An arginine on a helix of the target, a DUF2019 domain-containing protein from Rhodopseudomonas, is the landmark of this site: the starting nanobody meets it with both acidic side chains and its backbone. All structures and effects described here are computed, not measured.

Target: MSGTSNSTMTAGELLDRYIELSIQQGTAIDLSDGSQINRLGSKIFRINDELKSRSGDQRRILFGLLSHQNPYVRYNAATSLIRIFPVEARNVLQTIADSKWYPLAGHAGMYLHMLDTRIVNWPKPGSAD

Starting nanobody, numbered sequentially: QVQLVESGGGLVQTGDSLRLSCAASGRTRSIGIMGWFRQAPGKERELVAAIDTENGRTYYADFAKGRFTISRDNAKNMLYLRMSSLKPEDTAVYYCAAFMMTSDGDLVGNLMYWGQGTQVTVSS

The predicted pose of the binder on its target:
Amino acid sequence: MSGTSNSTMTAGELLDRYIELSIQQGTAIDLSDGSQINRLGSKIFRINDELKSRSGDQRRILFGLLSHQNPYVRYNAATSLIRIFPVEARNVLQTIADSKWYPLAGHAGMYLHMLDTRIVNWPKPGSAD
Amino acid sequence: QVQLVESGGGLVQTGDSLRLSCAASGRTRSIGIMGWFRQAPGKERELVAAIDTENGRTYYADFAKGRFTISRDNAKNMLYLRMSSLKPEDTAVYYCAAFMMTSDGDLVGNLMYWGQGTQVTVSS
Repeated sequence: MSGTSNSTMTAGELLDRYIELSIQQGTAIDLSDGSQINRLGSKIFRINDELKSRSGDQRRILFGLLSHQNPYVRYNAATSLIRIFPVEARNVLQTIADSKWYPLAGHAGMYLHMLDTRIVNWPKPGSAD
Repeated sequence: QVQLVESGGGLVQTGDSLRLSCAASGRTRSIGIMGWFRQAPGKERELVAAIDTENGRTYYADFAKGRFTISRDNAKNMLYLRMSSLKPEDTAVYYCAAFMMTSDGDLVGNLMYWGQGTQVTVSS
């Protein structure tokens, strides 16, 4: 109804919204609509942050999205899960980077490269700090 | 929110140098990586160079190595791209981009901000 705060939404509602926003962001990326990319990215980040803040780190609910048919959903889920499911998330990002589906392949490639140079050791499983 | 505004583009000749600037404002302390991308007509947007705002490490696409230099002025929240030995194939719109970082240091790949772009045209 209104612009409901993420804190009042169920995990399932946040998951559905995450998917919807990721698909919309993908359209904006394909159209090179920078302002929409930015706006949608901020909304997705707030959902990620809300899930992270919930008991037991509820970002885990995004795991099934690593195999979603939409590559932008897979990309976003992988970046949200990189510390929790590092092997699975990294594999998804690498597959996208190798696909040559630009611009998303470029985003995935740059993200992986920066991650590797910044973090000598990959995040430990269950690390939600 | 982060806002990015590029400047410094223009028409130059083959072999010239040019410096692009990007002014960042807003939640700039949350920026983990800044970078430059470019898009020529009819082509995909491609990475040119990036810099990690915490450790200062830089990364360059193969076509940029040896010719382009990315740098950042932390005090002014400015990102620069110094381009030398410019070629007609460098003609493109150049975009500044920022990848955000959480307070605990996670790079957030799905939260990326773009500027409006600045045109660089290199004539023969």

## Y59L and L107F

The binder's Tyr59 (CDR2) lies against target His113, Met114 and Thr117, while Leu107 (CDR3) touches Met114 and Arg118 and hydrogen-bonds through its backbone to Tyr111. Honestly, this mutant looks like a wash in the prediction. Leu59 keeps only His113, and Phe107 meets Tyr111, Met114 and Trp122, so gains may offset losses.

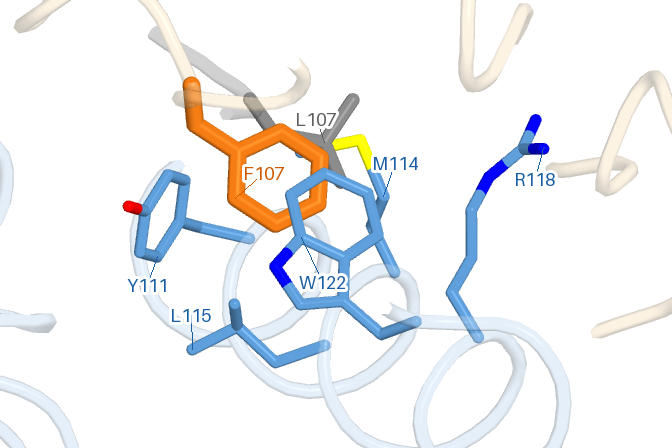
L107F near target Tyr111, Met114 and Trp122, with the old side chain gray, the new one orange and target residues blue. Only one of the repeated predictions is pictured each time, with dashes for its possible hydrogen bonds; the text counts only contacts that most of the models share.

## G32S and L107I

The backbone of Gly32 (CDR1) hydrogen-bonds to target Arg118, which Leu107 also touches. Predicted binding with this pair worsens. The pose shifts, Ser32 has no steady partner, Ile107 turns to Trp122, and the binder's Asp52 loses its Arg118 salt bridge. Either substitution could be responsible.

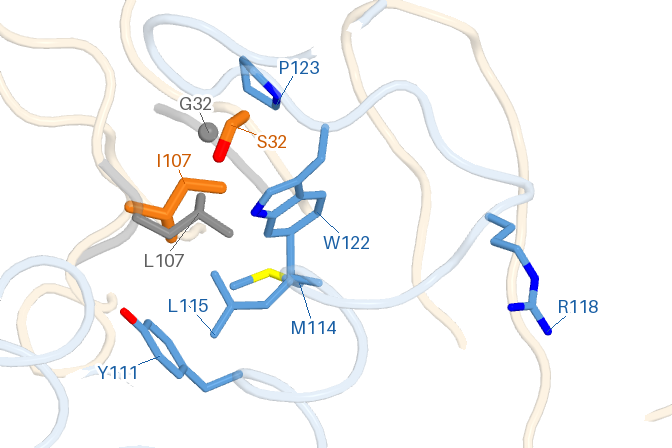
G32S and L107I near target Tyr111, Arg118 and Trp122.

## V108Y

Val108 (CDR3) rests on target Phe45. With V108Y installed, the nanobody is expected to be an equivalent binder. Tyrosine keeps Phe45, reaches Asn48 and hydrogen-bonds to Arg59, but neighboring binder leucines lose contacts, perhaps cancelling the gain.

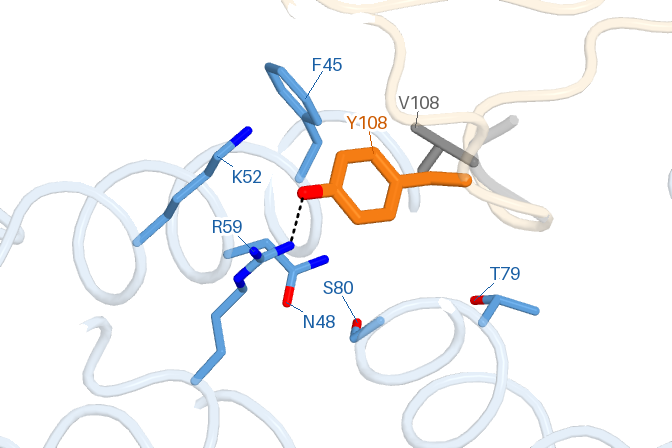
V108Y near target Phe45, Asn48 and Arg59.

## I33V

Ile33 (CDR1) touches target Met114. Modelled binding after I33V is about the same. Valine meets Val120 instead, apparently an even exchange of hydrophobic partners.

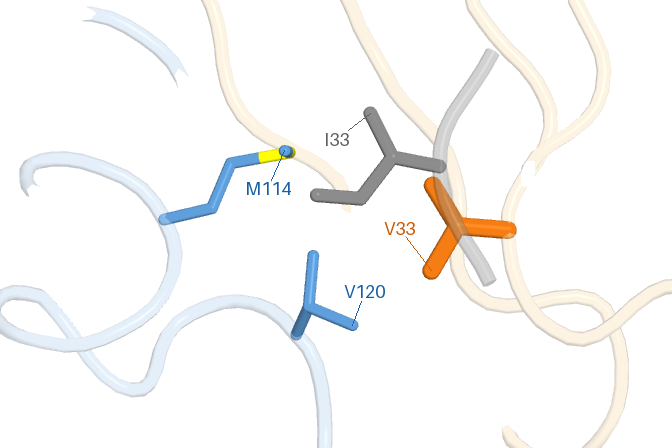
I33V near target Met114 and Val120.

## I33V and N110S

Here the substitution at Ile33, beside target Met114, is paired with one at Asn110 (CDR3), which contacts Ile44 and Asn76. The prediction again looks like a wash. Val33 stays on Met114, while Ser110 trades its packing for hydrogen bonds to Gln25 and the Gly41 backbone. The starting design remains the best so far.

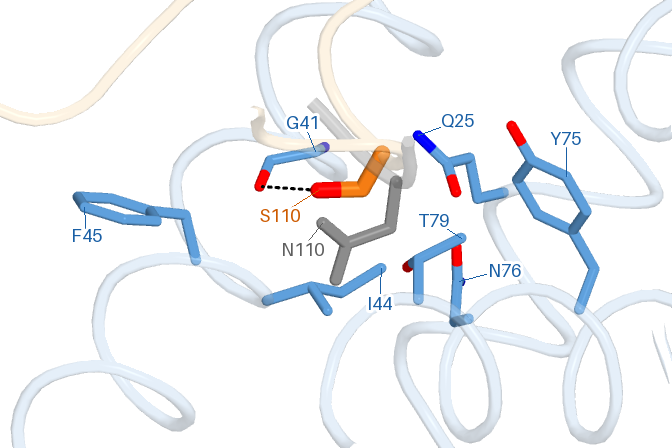
N110S near target Gln25, Gly41 and Asn76.

## F99M and N110S

Phe99 (CDR3) leans on target Met110, and Asn110 on Ile44 and Asn76. Computed binding with these substitutions improves, and both carry forward. Met99 meets Tyr111, while Ser110 touches Asn76 and bonds through its backbone to Gln25. Flexible methionine may seat the loop better than a rigid ring, though neither substitution is tested alone.

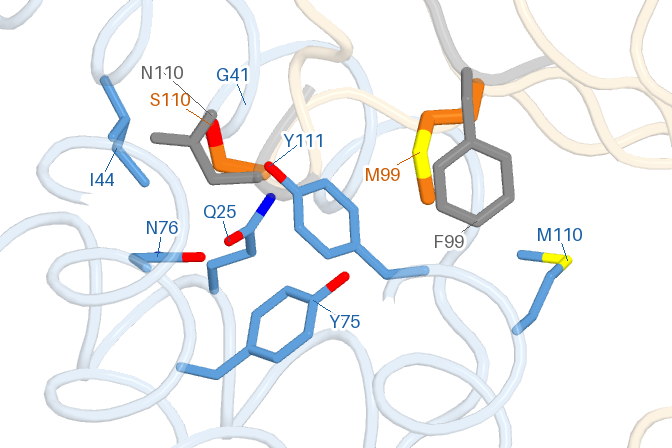
F99M and N110S near target Gln25, Asn76 and Tyr111.

## L111G

Leu111 (CDR3) covers target Gly41 and Ser42. With L111G installed, the mutant is predicted to match the best design so far, and is not kept. Glycine only grazes Phe45, and polar contacts along the loop rearrange. Leucine's bulk appears dispensable.

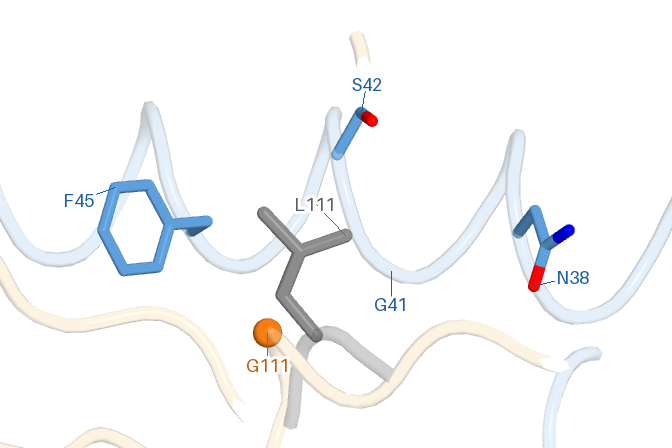
L111G near target Gly41, Ser42 and Phe45.

## G109T

The backbone of Gly109 (CDR3) hydrogen-bonds to target Tyr75. Predicted binding after G109T is weaker. Threonine touches Thr79, but the pose shifts and the binder loses contacts with His107 and Met110. A branched side chain probably restricts a bend that glycine allows.

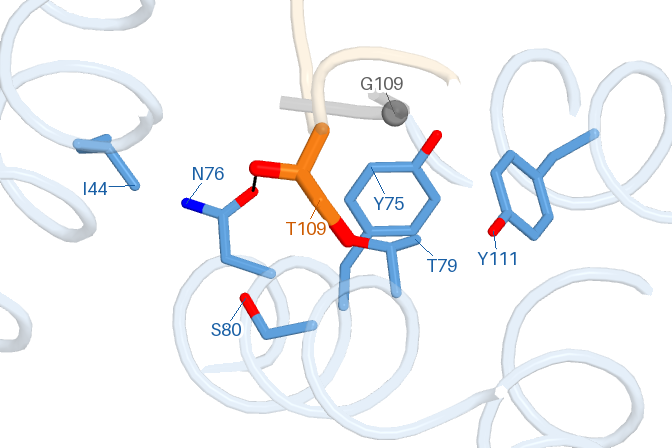
G109T near target Tyr75 and Thr79.

## L111S

The binder's Leu111 still lies over target Gly41 and Ser42. The L111S mutant looks like a large predicted improvement and becomes the best design so far. Serine sits against Phe45, the binder's Met100 joins it there, and Thr102 hydrogen-bonds to target Lys52. Since glycine gave no gain, shrinking alone is not enough; a small polar side chain may let the loop settle while keeping its shape.

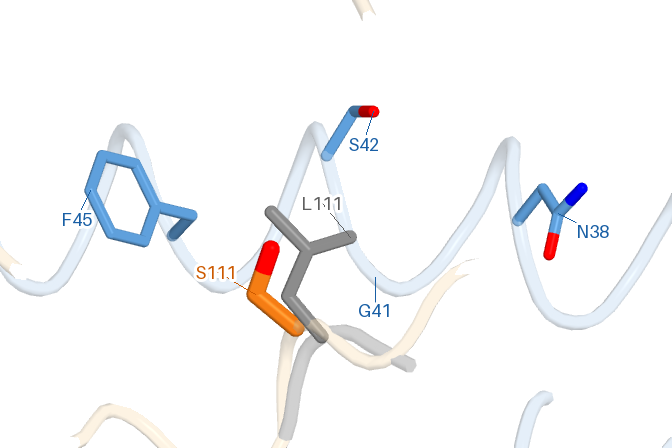
L111S near target Gly41, Ser42 and Phe45.

## L107W

Leu107 now lies against target Tyr111 and Arg118, with a backbone bond to the tyrosine. Modelled binding with L107W worsens sharply. Tryptophan keeps Tyr111 and reaches Met114 and Val120, but the pose shifts and both it and Gly32 lose Arg118. The large ring probably cannot fit without displacing the binder.

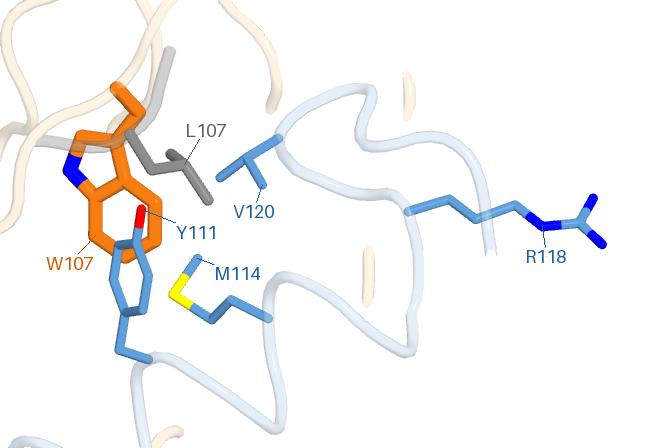
L107W near target Tyr111, Met114, Arg118 and Val120.

## G32N

Gly32 offers its backbone to target Arg118. With G32N installed, the nanobody is expected to be a far inferior binder. Asparagine merely brushes Lys124, and the binder slides off His107, Met110 and Met114 toward Ile119 and Trp122. Together with the serine mutant, this suggests that a side chain here spoils the approach to Arg118.

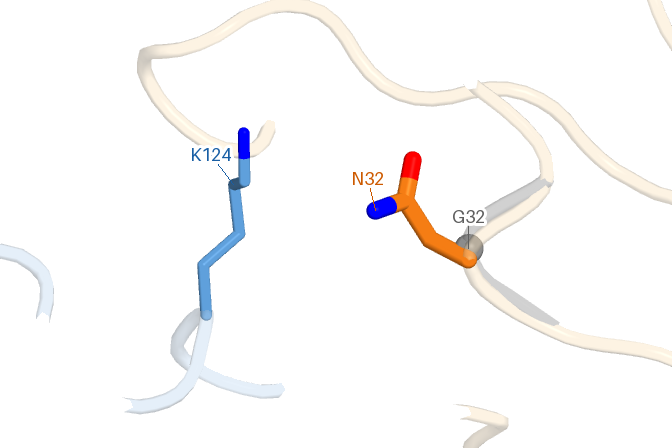
G32N near target Lys124, with the old binder laid onto the new pose.

## L107F and Y113L

Leu107 contacts target Tyr111 and Arg118, while Tyr113 (CDR3) touches Asn38 and hydrogen-bonds to Ser42. Computed binding after this pair is much weaker. Phe107 moves toward Val120, Leu113 keeps only Asn38, and the shifted pose breaks the Gly32 bond to Arg118. L107F was tolerated earlier in different company, so the cause is uncertain.

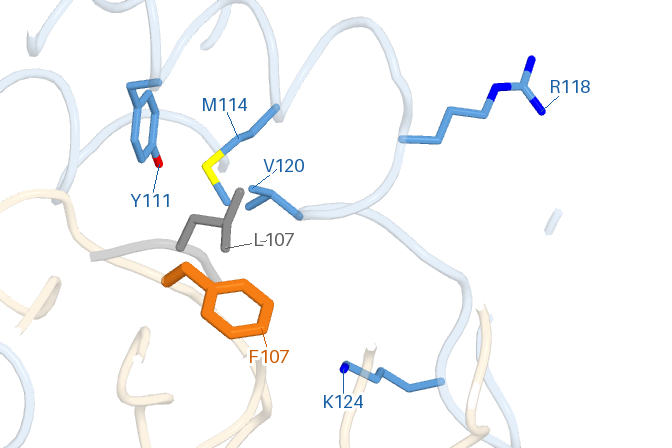
L107F near target Tyr111, Arg118 and Val120.

## G32N and G105D

Gly32 and Gly105 (CDR3) both hydrogen-bond to target Arg118 through their backbones. This mutant looks like a long step backward in the prediction. Both bonds vanish, and Asp105 lies against Trp122 without forming a salt bridge. G32N alone could explain the drop, leaving the effect of G105D unclear.

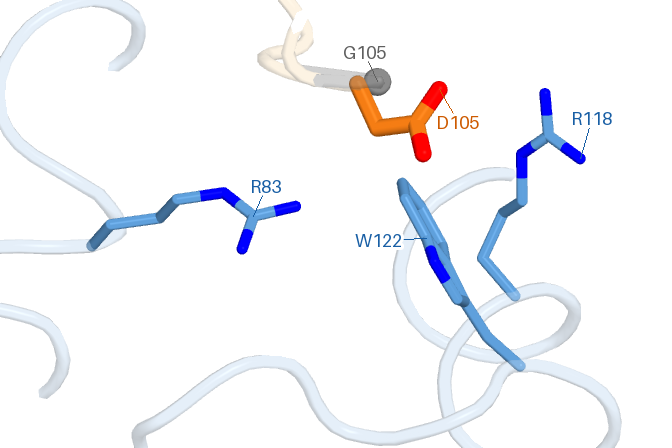
G105D near target Arg83, Arg118 and Trp122.

## D52G

Asp52 (CDR2) sits against target Arg118 in a salt bridge. Predicted binding with D52G worsens. Glycine scarcely reaches Ile119, and Gly32 also loses its bond to Arg118. The carboxylate likely holds the arginine in place for its other partners.

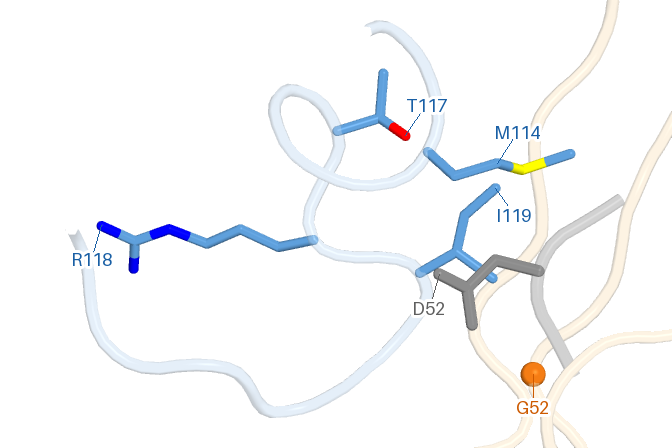
D52G near target Arg118 and Ile119.

## Y113F

Tyr113 touches target Asn38 and hydrogen-bonds to Ser42. With Y113F installed, the nanobody is modelled as a superior binder, and the substitution carries forward. The ring lies against both residues, and the binder's Ser111 gains a hydrogen bond to the Gly41 backbone. Dropping the hydroxyl may let the ring sit closer to the helix.

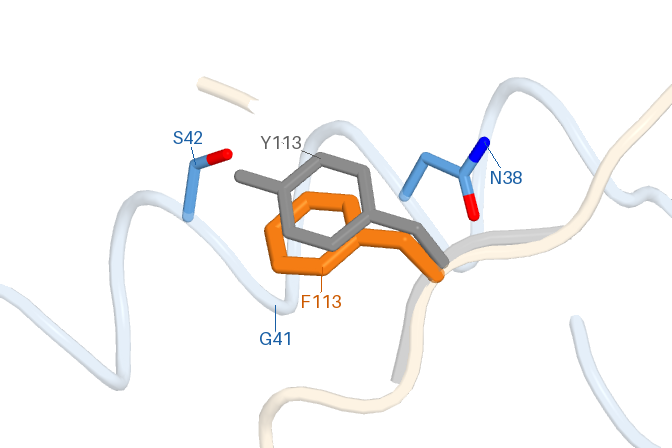
Y113F near target Asn38, Gly41 and Ser42.

## T58A and S111Q

Thr58 (CDR2) only skims target His113, while Ser111 touches Phe45 and bonds to the Gly41 backbone. Expected binding after these substitutions is much weaker. Ala58 remains peripheral. Gln111 contacts Gly41 and Phe45 and hydrogen-bonds to Ser42, but the binder's Met100 leaves Phe45. Crowding by glutamine is plausible, although T58A cannot be excluded.

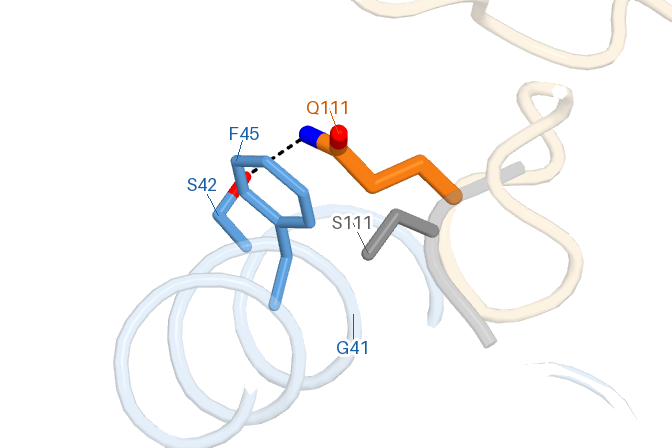
S111Q near target Gly41, Ser42 and Phe45.

## S110Q

Ser110 nestles against target Ile44 and Asn76, its backbone bonded to Gln25. Honestly, the S110Q mutant looks like a major predicted setback. Glutamine keeps all of this and adds hydrogen bonds to Thr79 and Ser80, so the contacts do not explain the result. It may be too long to fit comfortably where serine and asparagine do.

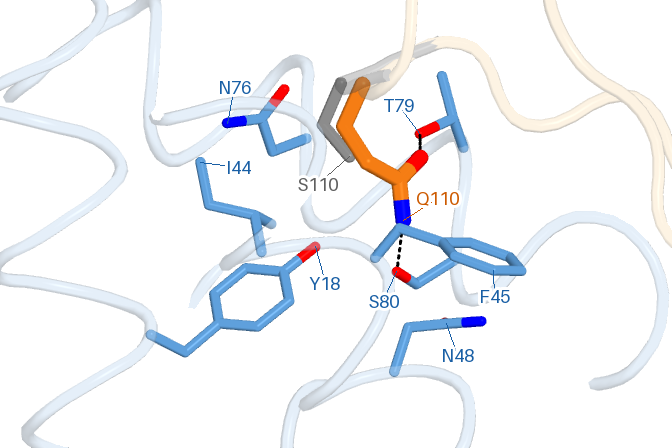
S110Q near target Ile44, Asn76, Thr79 and Ser80.

## What the predictions favor

The best design overall carries F99M, N110S, L111S and Y113F, all in CDR3, and is predicted to bind far better than the start.

Final nanobody: QVQLVESGGGLVQTGDSLRLSCAASGRTRSIGIMGWFRQAPGKERELVAAIDTENGRTYYADFAKGRFTISRDNAKNMLYLRMSSLKPEDTAVYYCAAMMMTSDGDLVGSSMFWGQGTQVTVSS

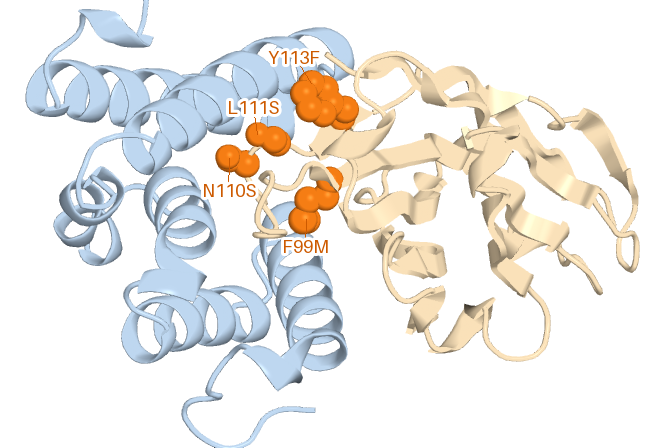
The final complex, with the target pale blue, the binder pale orange and the side chains that differ from the start as orange spheres.

Around target Arg118, the predictions favor glycine at binder position 32, aspartate at 52 and leucine at 107, with Glu54 and the Gly105 backbone completing the contacts. Target Met110, Tyr111 and Met114 take hydrophobic partners, including the binder's Phe37, Met99 and Ile33, while Asp104 and Asp106 answer the target's Lys52, Arg59 and Arg83.

Along the target helix from Asn38 to Phe45, the favored CDR3 is compact: glycine at 109, serines at 110 and 111, and phenylalanine at 113. The predictions argue against side chains at 32, branching at 109, tryptophan at 107, and glutamine at 110 and probably 111, even when the larger residue adds contacts.